Student: A lone proline sits in a loop of our target, a bacterial DUF2171 domain-containing protein. What does an antibody Fv need to bind the surface around it?

The target is: MVDVSQIQEHAEVIGADGTHVGTVDHVQGDRIKLTKNDSPQTEDGQGAKHHFISIGLVADIEDGKVRLSANGAEAVQFEEEE

The starting Fv is: VH: QVQLQQSGPRLVRPSQTLSLTCAISGDSISTSKYLWSWIRQSPSRGLEWLGRTLNADGPYNKYAVSVESRITVNPDTSRNQFTLQLNSVTPEDTALYYCAREAVLSLYSIYPDYWGQGTLVTVSS VL: QSALTQPASVSGSPGQSITISCTGTSSDVGRIPSVHWYQQHPDKAPKVLLYEDSKRASGVSSRFSGSKSGNTASLTISGLQAEDQADYHCQSILSPRRTVFGGGTKLTVL

Tutor: Every structure and outcome here is computed, and none is confirmed by experiment. Numbering runs sequentially along each chain. Binder residues are marked heavy or light, and the rest are the target's. The best design so far is the incumbent.

Student: Heavy Leu107 touches Val21, Val76 and Glu79; heavy Tyr108 lies against Asp38, Ser39, Pro40 and His51; light Arg97 salt-bridges Glu79; light Val100 has no steady contact. What would you expect from heavy Leu107 to Phe and Tyr108 to Leu, with light Arg97 to Leu and Val100 to Ser?

Tutor: Expect weaker binding. No reliable pose emerges. Reshaping two central side chains or removing the salt bridge could be responsible.

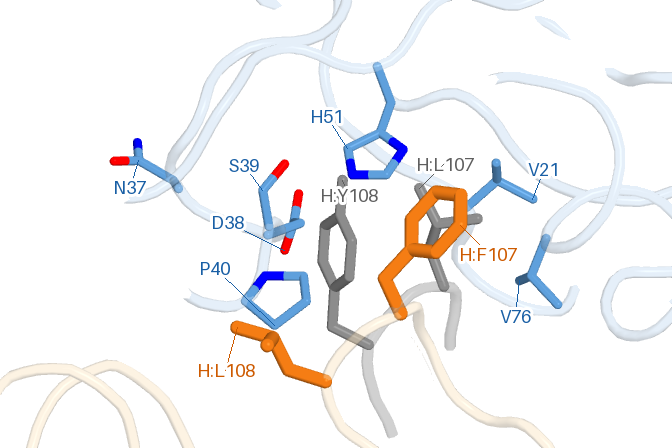
Heavy Leu107 to Phe and Tyr108 to Leu near Val21, Pro40 and His51, with old side chains gray, new ones orange and target residues blue. In every panel, a dashed line is a polar contact in that particular model; the text goes by what most predictions agree on, which may be fewer bonds.

Student: Heavy Ser32 hydrogen-bonds to Glu74, and heavy Tyr108 to Ser39 and His51. Is heavy Ser32 to Thr with Tyr108 to Phe a gain, a loss or neutral?

Tutor: Neutral, as predicted. Both keep their packing without those hydrogen bonds, which therefore seem dispensable.

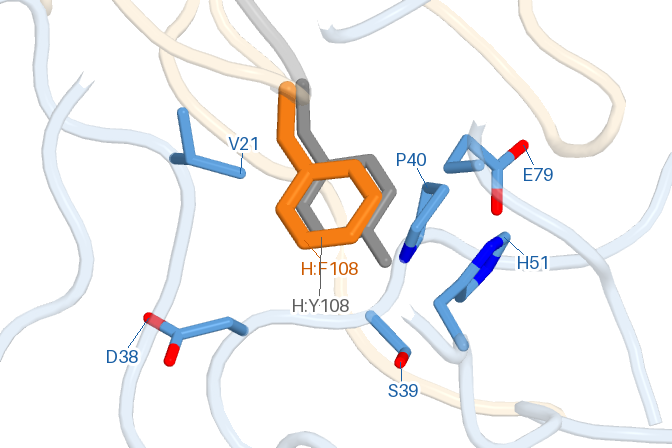
Heavy Tyr108 to Phe near Ser39, Pro40 and His51.

Student: Heavy Leu107 also pairs backbones with His20, and light Pro33 rests on Pro40. Is binding worse or better with heavy Leu107 to Tyr and light Pro33 to Asn?

Tutor: Worse, most likely, and the pose is uncertain. Tyrosine may crowd the valines, or polar asparagine may suit Pro40 poorly.

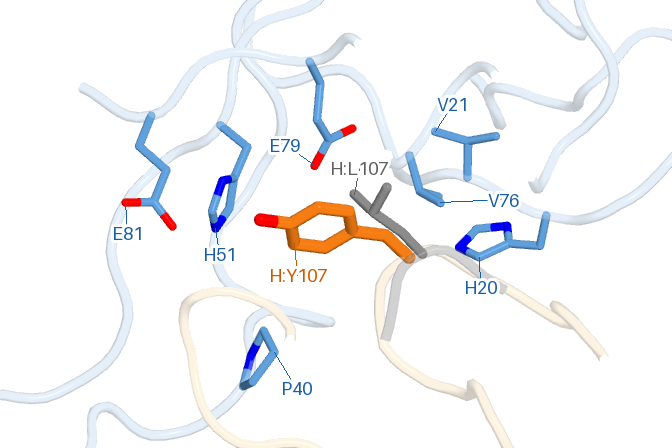
Heavy Leu107 to Tyr near His20, Val21 and Val76.

Student: In the heavy chain, Tyr34 grazes the target's Ala73, while Leu35 and Leu54 sit against it. Would heavy Tyr34 to His, Leu35 to Phe, Leu54 to Ile and Tyr108 to Phe loosen or tighten the hold?

Tutor: The predicted hold loosens. Without a dependable pose, I cannot single out a cause.

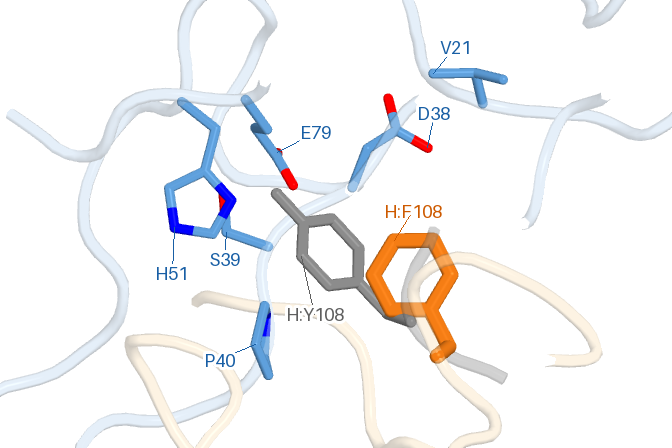
Heavy Tyr108 to Phe near Asp38, Pro40 and His51.

Student: Should a test panel keep or drop heavy Leu35 to Lys, which changes that Ala73 contact alone?

Tutor: Drop it; predicted binding declines sharply, with no settled pose. Burying a charge against alanine's methyl group is probably costly.

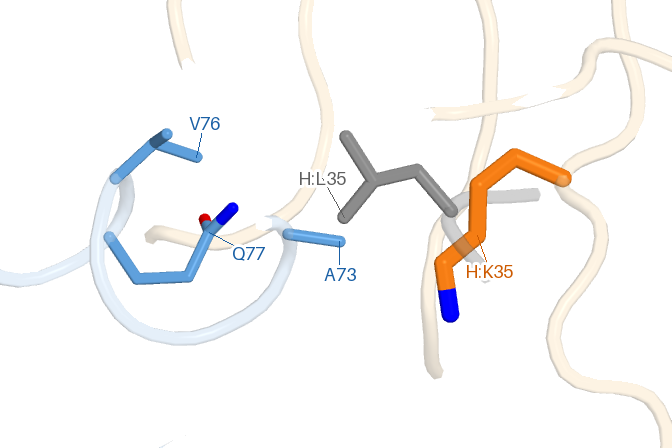
Heavy Leu35 to Lys near Ala73, Val76 and Gln77.

Student: Would heavy Tyr108 to Phe alone, at the Ser39 and His51 contact, improve on the incumbent?

Tutor: No, it is modelled as a lateral change. The ring keeps its four neighbors, though some light-chain contacts with Gln41 and Glu43 lapse. The hydroxyl appears optional.

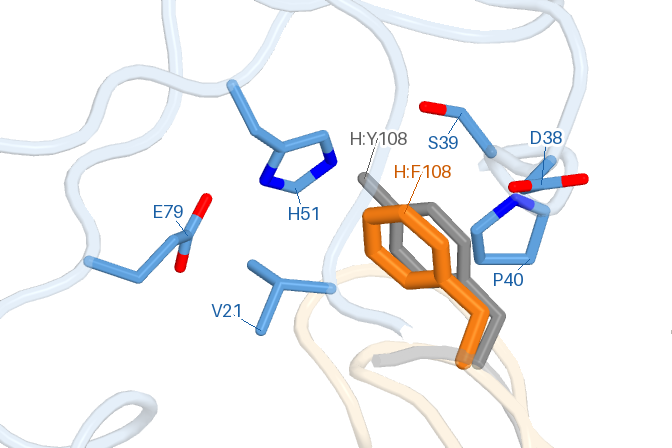
Heavy Tyr108 to Phe beside Ser39 and His51.

Student: Heavy Ala56 makes no lasting contact. What would you expect from heavy Ala56 to Ser together with Tyr108 to Phe?

Tutor: Expect stronger binding, probably; this becomes the incumbent. Heavy Phe108 packs as before. Since it is neutral alone, the serine or the combination seems responsible, but heavy Ser56 has no steady contact to explain why.

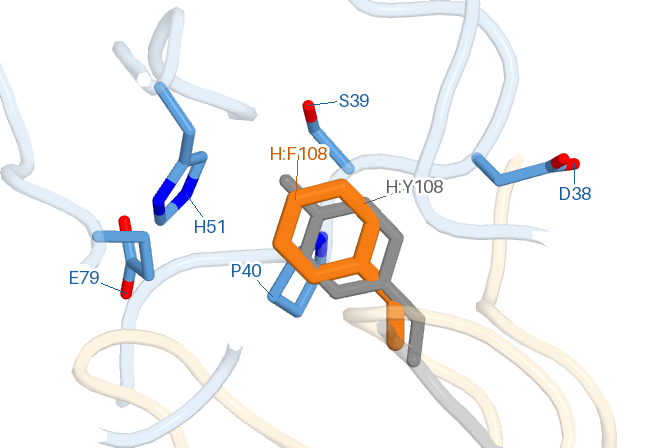
Heavy Tyr108 to Phe beside Asp38, Ser39, Pro40 and His51.

Student: Heavy Ser106 lies against His20, and light Ser26 against Gln41. How would you label heavy Ser106 to Ile with light Ser26 to Met?

Tutor: A large predicted loss. The Fv cannot be placed reliably; perhaps one or both sites lack room for a larger, greasier residue.

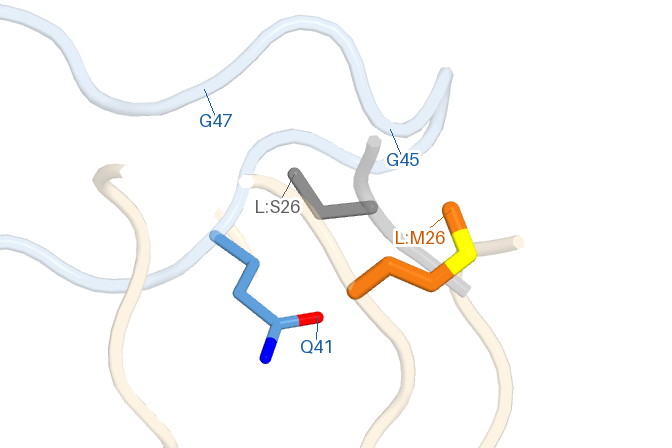
Light Ser26 to Met near Gln41, Gly45 and Gly47.

Student: Heavy Tyr34 skims Ala73, and heavy Tyr60 touches Gln77 and Phe78. Light Arg31 hydrogen-bonds to the Lys36 and Asn37 backbone, and light Ser95 to Gln41 and Glu81. Is binding worse or better with heavy Tyr34 to Leu and Tyr60 to Thr, plus light Arg31 to Gln and Ser95 to Gln?

Tutor: Far worse, most likely, with no trustworthy pose. Losing the ring against Phe78 or disturbing those hydrogen bonds might contribute.

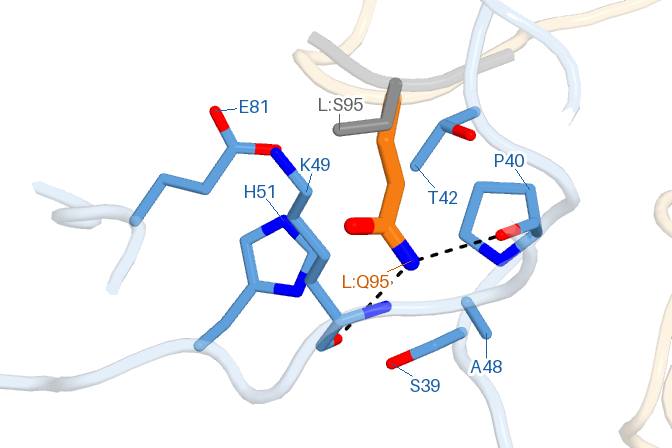
Light Ser95 to Gln near Pro40, Thr42 and Glu81.

Student: Heavy Val104 meets Ala73, and heavy Leu107 now touches Val21, His51, Val76 and Glu79. Would heavy Val104 to Trp with Leu107 to Phe tighten or loosen the hold?

Tutor: It loosens greatly in the prediction, leaving no clear pose. The rings may be too bulky where smaller aliphatic residues fit.

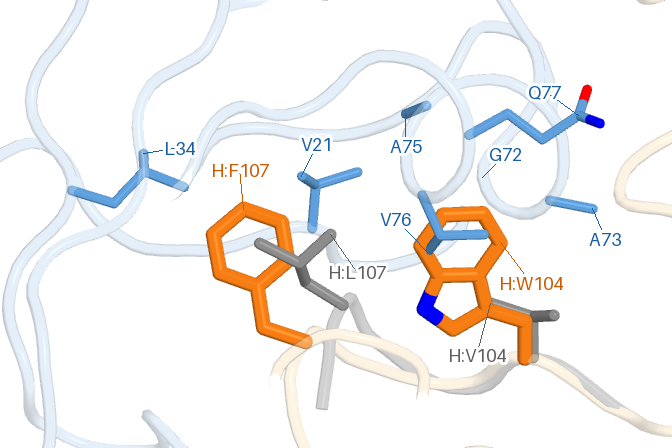
Heavy Val104 to Trp and Leu107 to Phe, laid onto the earlier pose, near Val21, Ala73 and Val76.

Student: Heavy Thr31 and Lys33 brush Asn71, heavy Leu35 contacts Ala73, and light Ile93 just reaches Pro40. Keep or drop heavy Thr31 to Ser, Lys33 to Asn and Leu35 to Phe, with light Ile93 to Thr?

Tutor: Drop it; computed binding declines. Heavy Asn33 hydrogen-bonds to Asn71, and heavy Phe35 spreads onto Val76 and Gln77. However, heavy Leu54 loses its packing with Ala73, light Ser95 with Pro40, and light Arg97 with Glu79. Those losses may outweigh the additions.

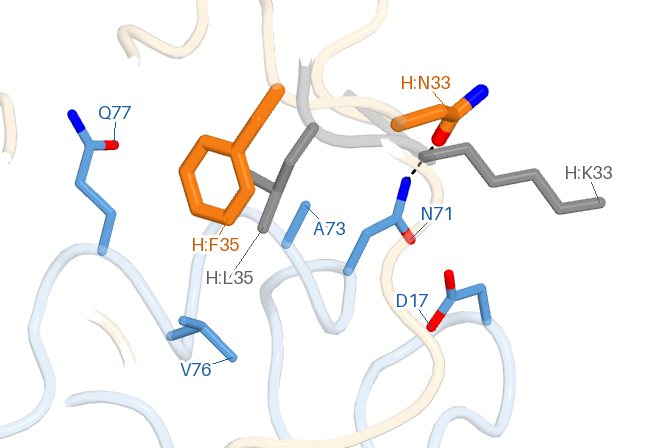
Heavy Leu35 to Phe and Lys33 to Asn near Asn71, Ala73 and Gln77.

Student: Heavy Leu105 grazes Thr19 and His20, and light Asp28 grazes Gly47; heavy Ala103 and light Gly30 lack steady contacts. Would heavy Ala103 to Val and Leu105 to Arg, with light Asp28 to Glu and Gly30 to Lys, improve on the incumbent?

Tutor: Yes, a predicted improvement, and all four carry forward. Light Glu28 pairs backbones with Glu43, and light Lys30 does so with Gln41 while leaning on Glu43. Light Arg31 releases Asn37. The backbone pairing may secure this target loop, though no substitution is isolated.

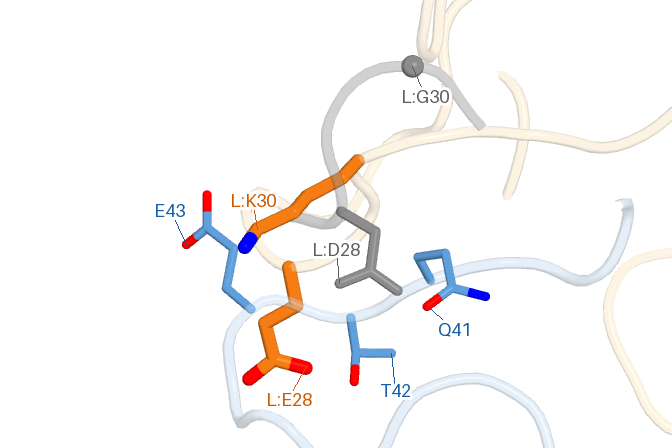
Light Asp28 to Glu and Gly30 to Lys near Gln41, Thr42 and Glu43, with the old binder laid onto the new pose.

Student: Heavy Tyr60 still touches Gln77 and Phe78, and light Arg31 now salt-bridges Asp38. What would you expect from heavy Tyr60 to His with light Arg31 to Leu?

Tutor: Expect roughly unchanged binding, so the incumbent stays. Heavy His60 keeps both neighbors and adds a backbone hydrogen bond to Gln77, while light Leu31 only brushes Pro40 and Gln41. The salt bridge seems expendable, or its loss is offset.

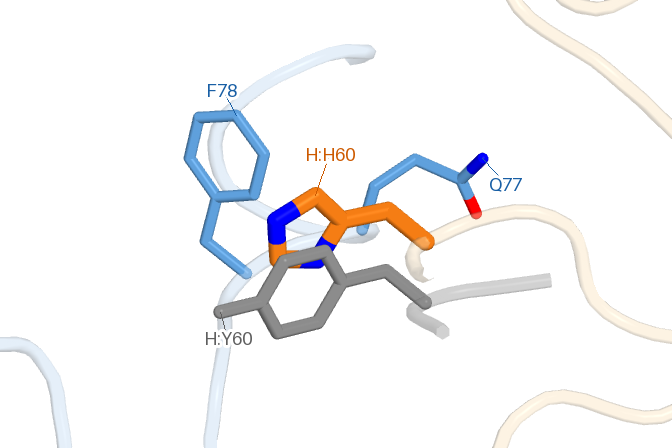
Heavy Tyr60 to His beside Gln77 and Phe78.

Student: Heavy Asn55 has no consistent target contact. Is heavy Asn55 to Trp a gain, a loss or neutral?

Tutor: A predicted gain, and the new incumbent. The tryptophan has no steady contact either, but heavy Ser56 now hydrogen-bonds to Glu74 and heavy Arg52 meets Gln77, although light Arg97 loses Glu79. It may act by reshaping its own loop.

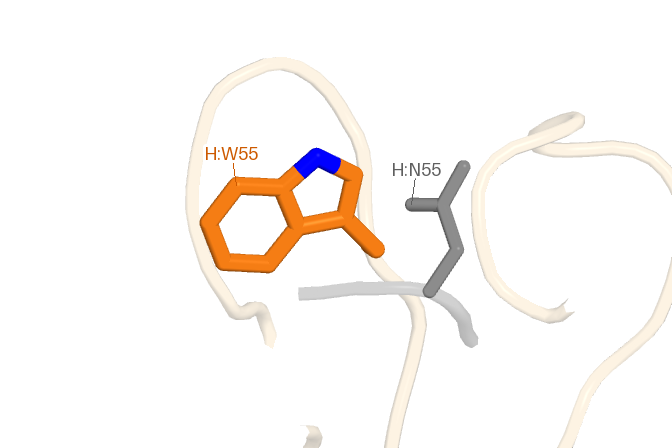
Heavy Asn55 to Trp, with no target residue close enough to draw.

Student: Neither heavy Pro112 nor light Ser27 steadily touches the target. Is binding worse or better with heavy Pro112 to Phe and light Ser27 to Arg?

Tutor: Better, most likely, and both are kept. Neither gains a contact, but heavy Arg52 hydrogen-bonds to Gln77, and heavy Lys62 to the Glu79 backbone. The effect looks indirect and could come from either substitution.

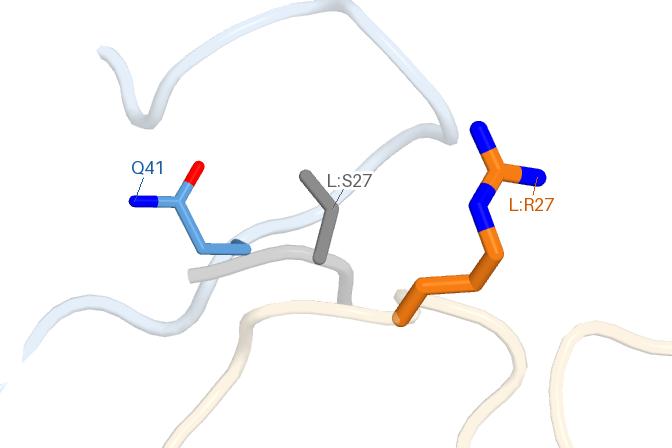
Light Ser27 to Arg near Gln41.

Student: Which design is best overall?

Tutor: This one, predicted to bind far better than the start. It carries heavy Trp55, Ser56, Val103, Arg105, Phe108 and Phe112, and light Arg27, Glu28 and Lys30.

Its sequence is: VH: QVQLQQSGPRLVRPSQTLSLTCAISGDSISTSKYLWSWIRQSPSRGLEWLGRTLWSDGPYNKYAVSVESRITVNPDTSRNQFTLQLNSVTPEDTALYYCAREVVRSLFSIYFDYWGQGTLVTVSS VL: QSALTQPASVSGSPGQSITISCTGTSREVKRIPSVHWYQQHPDKAPKVLLYEDSKRASGVSSRFSGSKSGNTASLTISGLQAEDQADYHCQSILSPRRTVFGGGTKLTVL

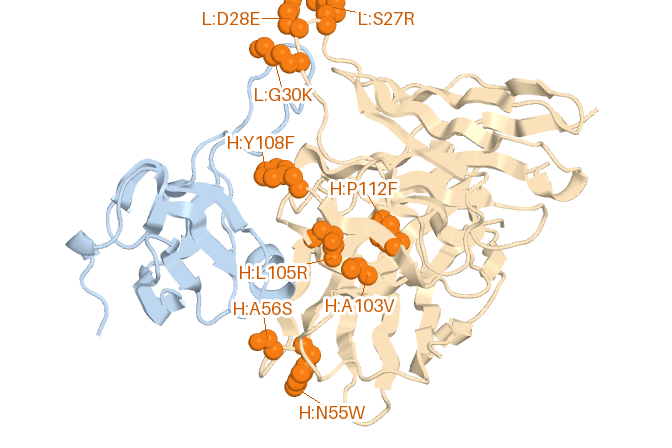
The final complex, with the target pale blue, the binder pale orange and side chains that differ from the start as orange spheres.

Student: So what does this target want?

Tutor: The predictions favor aliphatic side chains, heavy Leu35, Leu54, Val104 and Leu107, over the patch formed by Val21, Ala73 and Val76. They favor a ring at heavy 108 against Pro40 and His51, hydroxyl optional, and probably another at heavy 60 against Phe78. Light Pro33 and Leu94 cover Pro40, while polar heavy Ser56, Arg52 and Lys62 engage Glu74, Gln77 and Glu79.

They disfavor lysine at heavy 35 and, judging only from combined substitutions, aromatics at heavy 35, 104 and 107 or extra bulk at heavy 106 and light 26. They reward preserving the central packing while varying nearby loop positions that scarcely touch the target.